A lone tryptophan, the only one in the target's sequence, lay on the β-sheet face of the bacterial small ribosomal subunit protein bS6 against which a nanobody was designed. Around it, hydrophobic side chains, charged residues and a neighbouring loop made up the site. Every structure and outcome described here was computed, and none was measured.

Target sequence: MRKYEGMIIIDPKLEEEKIKEKIEDVKKIIEKKGKIEKIDEWGKRQLAYPIKKREEGYYLVIEFEADGSVIQDLRKHMDIGTDYLRYMFIRR

Starting nanobody, numbered sequentially rather than by an antibody scheme: QVQLQESGGGLVQPGGSLRLSCAASGSVPWYNTMGWYRQTPGNQRELVATIMFDGDTNYADSLKGRFTISRENAENTVYLQMNSLKPEDTAIYYCKYFTPTKDSSYVEYWGQGTQVTVSS

In the starting model, Trp30 of CDR1 hydrogen-bonded to the target's Glu5 and lay across its Gly6, Met7, Met88, Phe89 and Ile90. CDR2 met the target around Tyr49 and Arg86, while CDR3 covered Trp42 and followed the strand through Arg45 and Gln46 into the loop.

The first trial combined Thr57Met with Phe98Trp in the binder and was predicted to improve binding. In CDR3, Phe98 had rested on the target's Leu47 and Ala48; the larger indole kept both and reached Gln46. Met57 in CDR2 only grazed target Tyr49, so the tryptophan seemed the likelier contributor, although neither change was isolated. Both were carried forward.

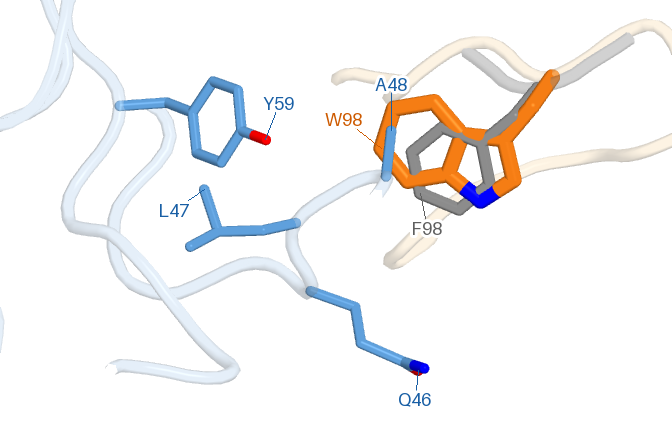
Phe98Trp beside target Gln46, Leu47, Ala48 and Tyr59, with the old side chain gray, the new one orange and the target's residues blue. Dashes in these pictures mark polar contacts in a single prediction; the text goes by what most predictions agree on, which may be fewer bonds.

With Trp30Asn, Met52Tyr and Lys102Tyr, the second trial ranked far worse than the running best. No reliable pose emerged, so the new contacts were unknown. Losing the broad Trp30 ring, the CDR2 packing of Met52 or the salt bridge from Lys102 to target Asp40 could each have contributed.

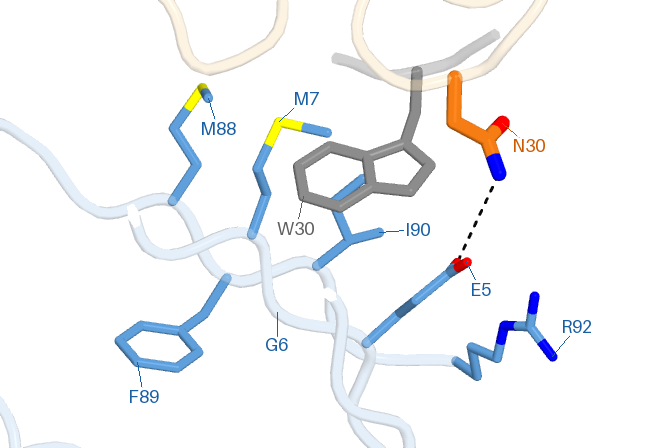
Trp30Asn near target Glu5, Met7, Met88 and Ile90.

Met52Glu, Trp98Met and Ser105Asp, in the third trial, decreased predicted affinity. Glu52 gained a hydrogen bond to target Tyr49 but left Met88, and Met98 retained only target Ala48. Asp105 lacked the serine's hydrogen bond to the backbone of target Gln46. Reduced packing in both CDR2 and CDR3 plausibly outweighed the new bond.

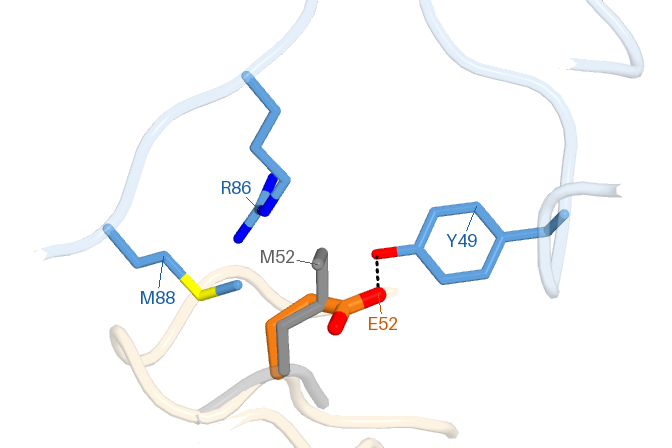
Met52Glu among target Tyr49, Arg86 and Met88.

The fourth trial, Tyr106Pro in CDR3, ranked better and became the running best. Proline lay against target Gln46 as tyrosine had, and the binder's Ser105 lost its hydrogen bond, so the contacts did not explain the gain. Proline's restricted backbone may have favored a suitable loop shape.

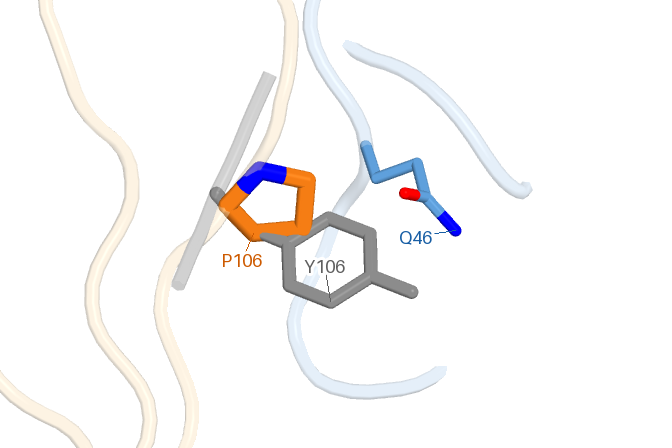
Tyr106Pro beside target Gln46.

Met52Glu, tested alone in the fifth trial, was predicted to impair binding. Methionine had contacted target Tyr49, and glutamate touched Arg86 as well, but without forming a salt bridge. Partly burying a carboxylate near the binder's acidic Asp54 and Asp56 probably cost more than this contact returned.

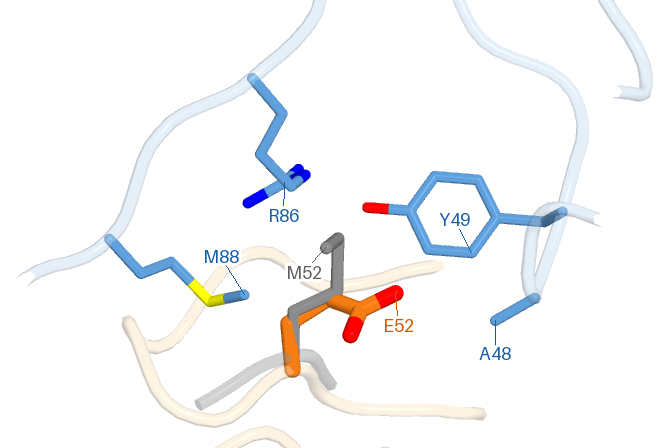
Met52Glu with target Ala48, Tyr49, Arg86 and Met88.

In the sixth trial, Trp30Tyr, Met52Gln and Thr101Phe sharply decreased predicted affinity. The nanobody could not be placed with confidence. Tyrosine might not span the hydrophobic patch and reach target Glu5 as tryptophan had, but the changes at Met52 and at Thr101, whose backbone had bonded to target Arg45, remained possible causes.

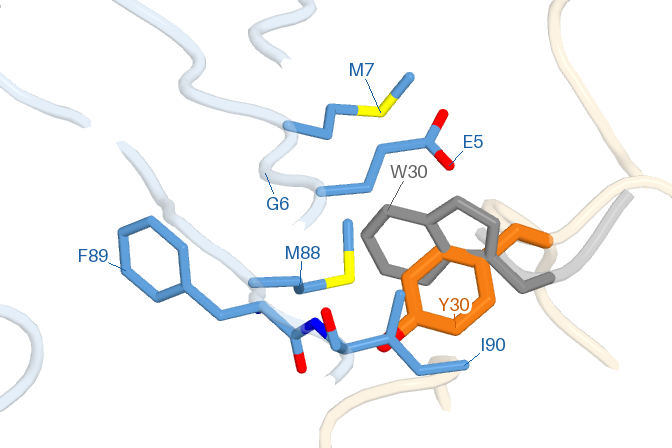
Trp30Tyr, overlaid on the earlier design's pose, near target Glu5, Met7, Met88 and Ile90.

Asp103Thr and Ser104Arg, the seventh trial, were predicted to be neutral and were not kept. Thr103 acquired a backbone hydrogen bond to target Arg45, which residue 104 merely brushed before and after. Tolerance of such a shift in charge suggested that these CDR3 side chains were peripheral.

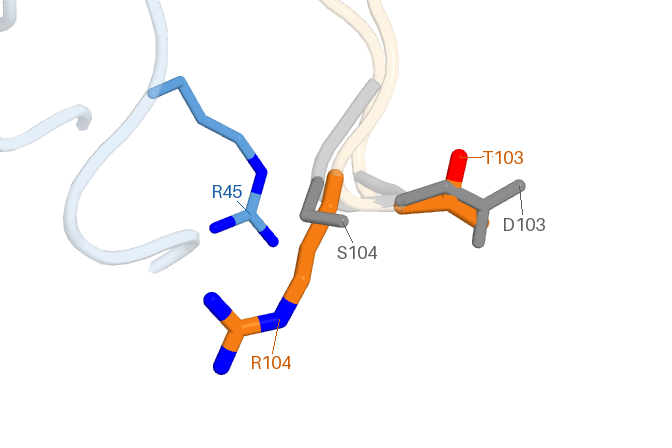
Asp103Thr and Ser104Arg beside target Arg45.

The eighth trial introduced Tyr31Leu, Phe53Tyr and Lys102Thr and was predicted to be strongly deleterious. Tyr31 had covered the target's Met7 and Trp42, Phe53 its Ile90, and Lys102 had paired with its Asp40. Threonine could not supply that charge, but without a dependable pose the loss could not be assigned to any one change.

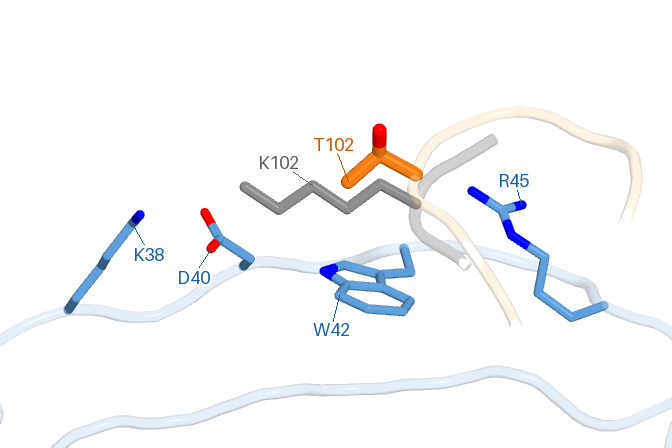
Lys102Thr near target Lys38, Asp40, Trp42 and Arg45.

Pro100Phe with Ser104Thr, in the ninth trial, ranked far worse. Pro100 had nestled among the target's Met7, Trp42 and Tyr59; phenylalanine exchanged Met7 for Arg45, while Thr104 stayed marginal. The binder also lost the Thr101 backbone bond and the Pro106 packing, suggesting that CDR3 had been displaced.

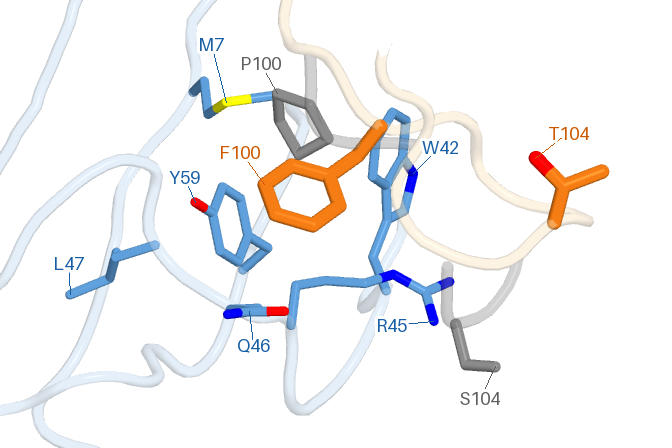
Pro100Phe and Ser104Thr with target Met7, Trp42, Arg45 and Tyr59.

The tenth trial paired Trp98Tyr with Ser104Thr, and predicted affinity decreased greatly. Tyr98 hydrogen-bonded to the backbone of target Gln46 but packed only against Ala48, and the binder's Pro106 lost its contact. Since Thr104 again hardly met the target, loss of the indole's wider surface was the likelier explanation.

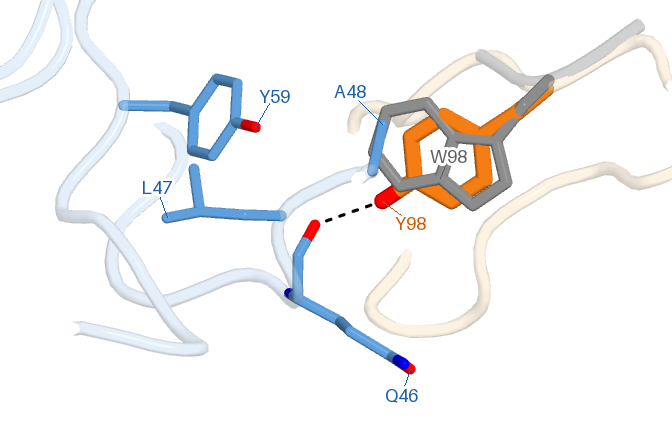
Trp98Tyr beside target Gln46, Leu47, Ala48 and Tyr59.

Trp30Asp, Asp54Trp and Lys102His, the eleventh trial, were predicted to impair binding severely, and yielded no trustworthy pose. They put a charge in place of the ring covering the hydrophobic patch and removed the salt-bridge partners of target Arg86 and Asp40. These effects could not be separated.

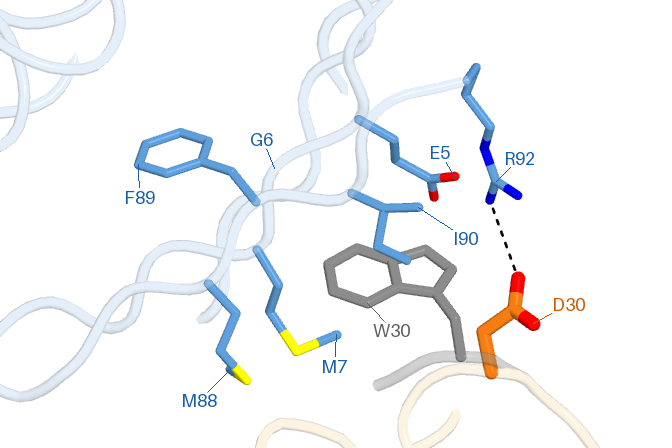
Trp30Asp near target Glu5, Met7, Met88 and Ile90.

In the twelfth trial, Asp54Glu, Lys102Arg and Ser104Gly were predicted to be beneficial, and all entered the running best. Arg102 preserved lysine's interactions and added packing against target Asp40. Glu54 gave up the salt bridge to target Arg86 but stayed on Met88, which the binder's Phe53 now also reached. Gly104 remained peripheral and may have eased the loop's turn, though no single change could be credited.

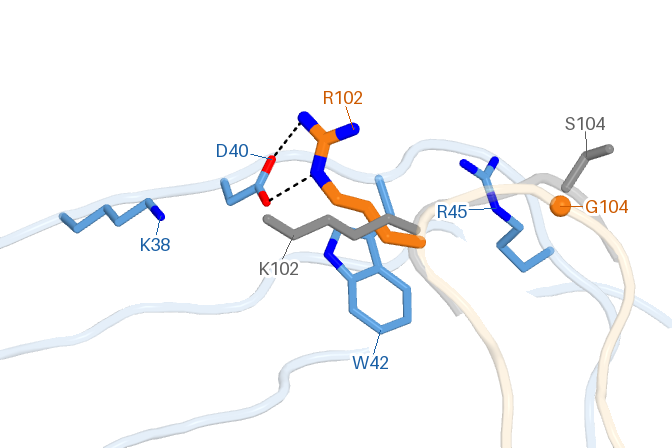
Lys102Arg and Ser104Gly near target Lys38, Asp40, Trp42 and Arg45.

The thirteenth trial, Trp98Glu with Arg102Lys, ranked far worse. Lysine reproduced arginine's contacts, whereas Glu98 lost the target's Gln46 and Leu47, and the binder's Thr33 came away from target Ala48. This again pointed to a need for a large aromatic surface at position 98.

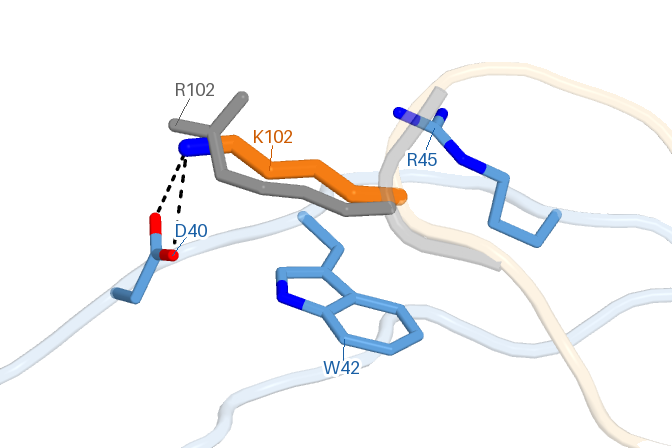
Arg102Lys beside target Asp40, Trp42 and Arg45.

Thr33Tyr in CDR1, the fourteenth trial, left predicted affinity about the same and was not retained. The ring extended beyond target Ala48 to Tyr49 and Met88, and the binder's Tyr31 and Thr50 gained contacts. However, Met52 shifted from target Tyr49 to Met88, which Phe53 lost, so the gains may have been offset.

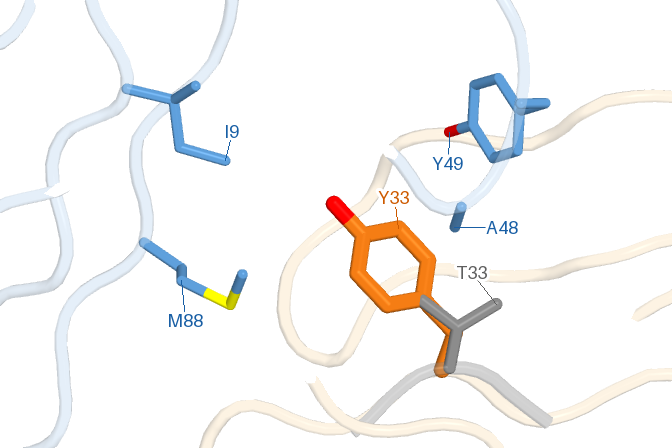
Thr33Tyr among target Ile9, Ala48, Tyr49 and Met88.

The fifteenth trial, Arg102His, ranked about level, and arginine stayed. Histidine replaced the salt bridge to target Asp40 with a hydrogen bond, while keeping the contact with Trp42 and the backbone bond to Arg45. A polar partner for Asp40 apparently sufficed.

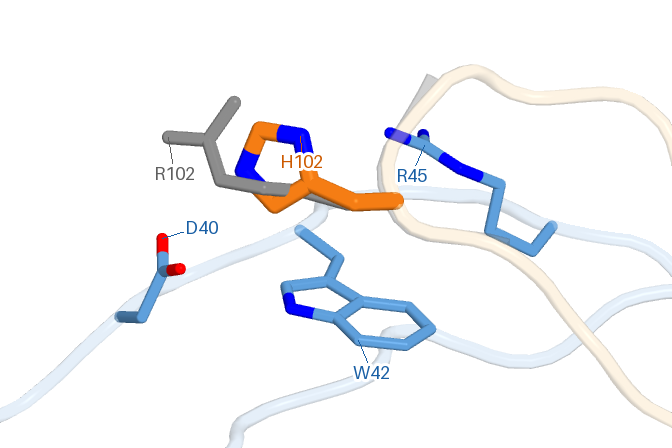
Arg102His beside target Asp40, Trp42 and Arg45.

Asn58Asp, in the sixteenth trial, was predicted to be neutral and was set aside. Both of these similarly shaped CDR2 side chains leaned on target Tyr49, a contact that seemed indifferent to charge.

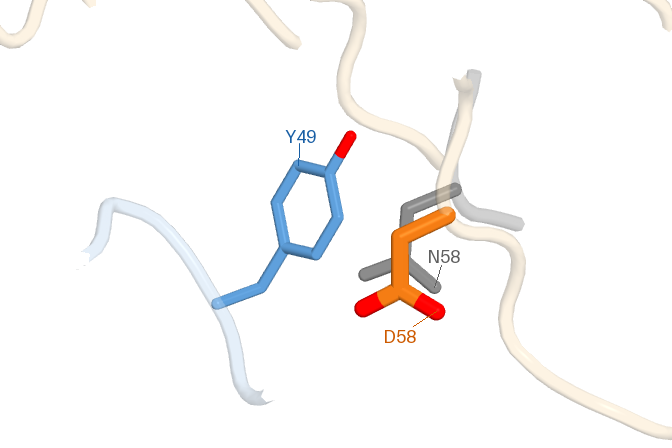
Asn58Asp beside target Tyr49.

With Pro106Leu, the seventeenth trial, predicted affinity decreased steeply. Leucine still met target Gln46, leaving the contacts uninformative. Proline's advantage over both tyrosine and leucine was consistent with a role in constraining the CDR3 backbone.

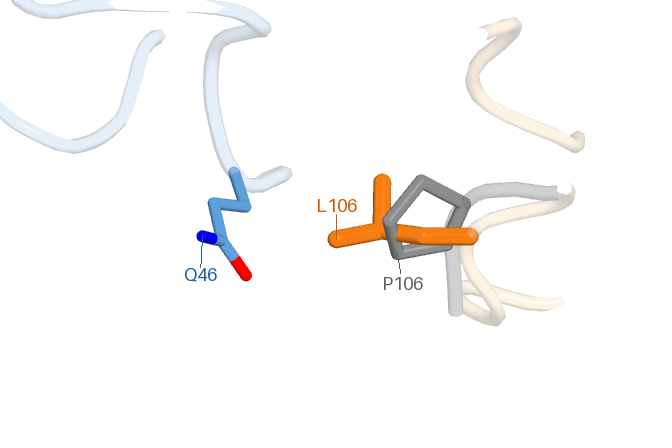
Pro106Leu beside target Gln46.

The eighteenth trial, Pro100Leu, was predicted to be highly deleterious. Leucine touched the target's Arg45 and Tyr59 but lost Met7 and Trp42, and the binder's Thr101 backbone bond disappeared, as it had with phenylalanine. The compact proline ring probably both fitted this surface and positioned its neighbour.

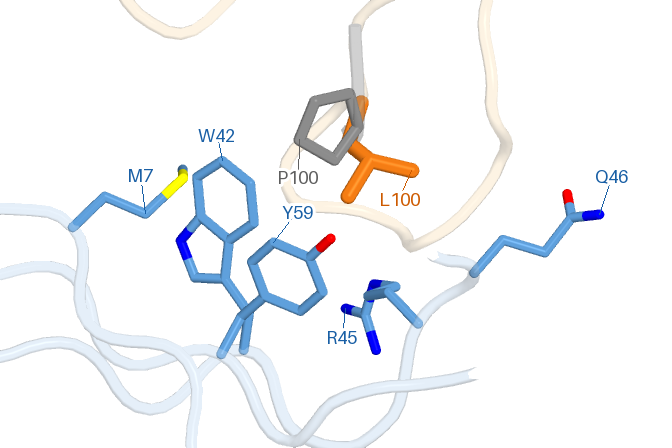
Pro100Leu with target Met7, Trp42, Arg45 and Tyr59.

The best design overall came from the twelfth trial and carried Asp54Glu, Thr57Met, Phe98Trp, Lys102Arg, Ser104Gly and Tyr106Pro. It ranked far better than the starting nanobody, and its interface was predicted with confidence.

Final sequence: QVQLQESGGGLVQPGGSLRLSCAASGSVPWYNTMGWYRQTPGNQRELVATIMFEGDMNYADSLKGRFTISRENAENTVYLQMNSLKPEDTAIYYCKYWTPTRDGSPVEYWGQGTQVTVSS

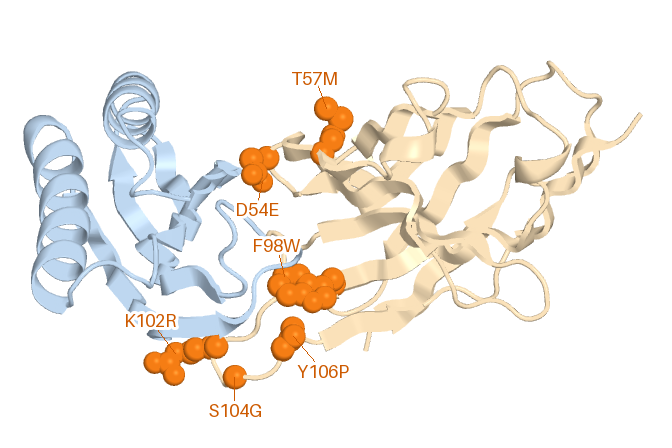
The final complex, with the target pale blue, the binder pale orange and the side chains that differ from the start as orange spheres.

Taken together, the predictions favored a binder with tryptophan at position 98, spanning the target's Gln46 to Ala48, and prolines at 100 and 106, which appeared to hold CDR3 along the strand bearing Arg45. Position 102 accepted arginine, lysine or histidine, each able to lie on target Trp42 while engaging Asp40. Trp30 was best left over the hydrophobic patch, although it was only ever replaced alongside other changes. In CDR2, methionine was preferred to glutamate at 52, and the untested Asp56 supplied polar bonds to target Tyr49 and Arg86. Binder positions 33, 58, 103 and 104 tolerated some variation. The predictions argued against smaller side chains at 98, bulkier replacements for either proline, and acidic residues in place of hydrophobic packing.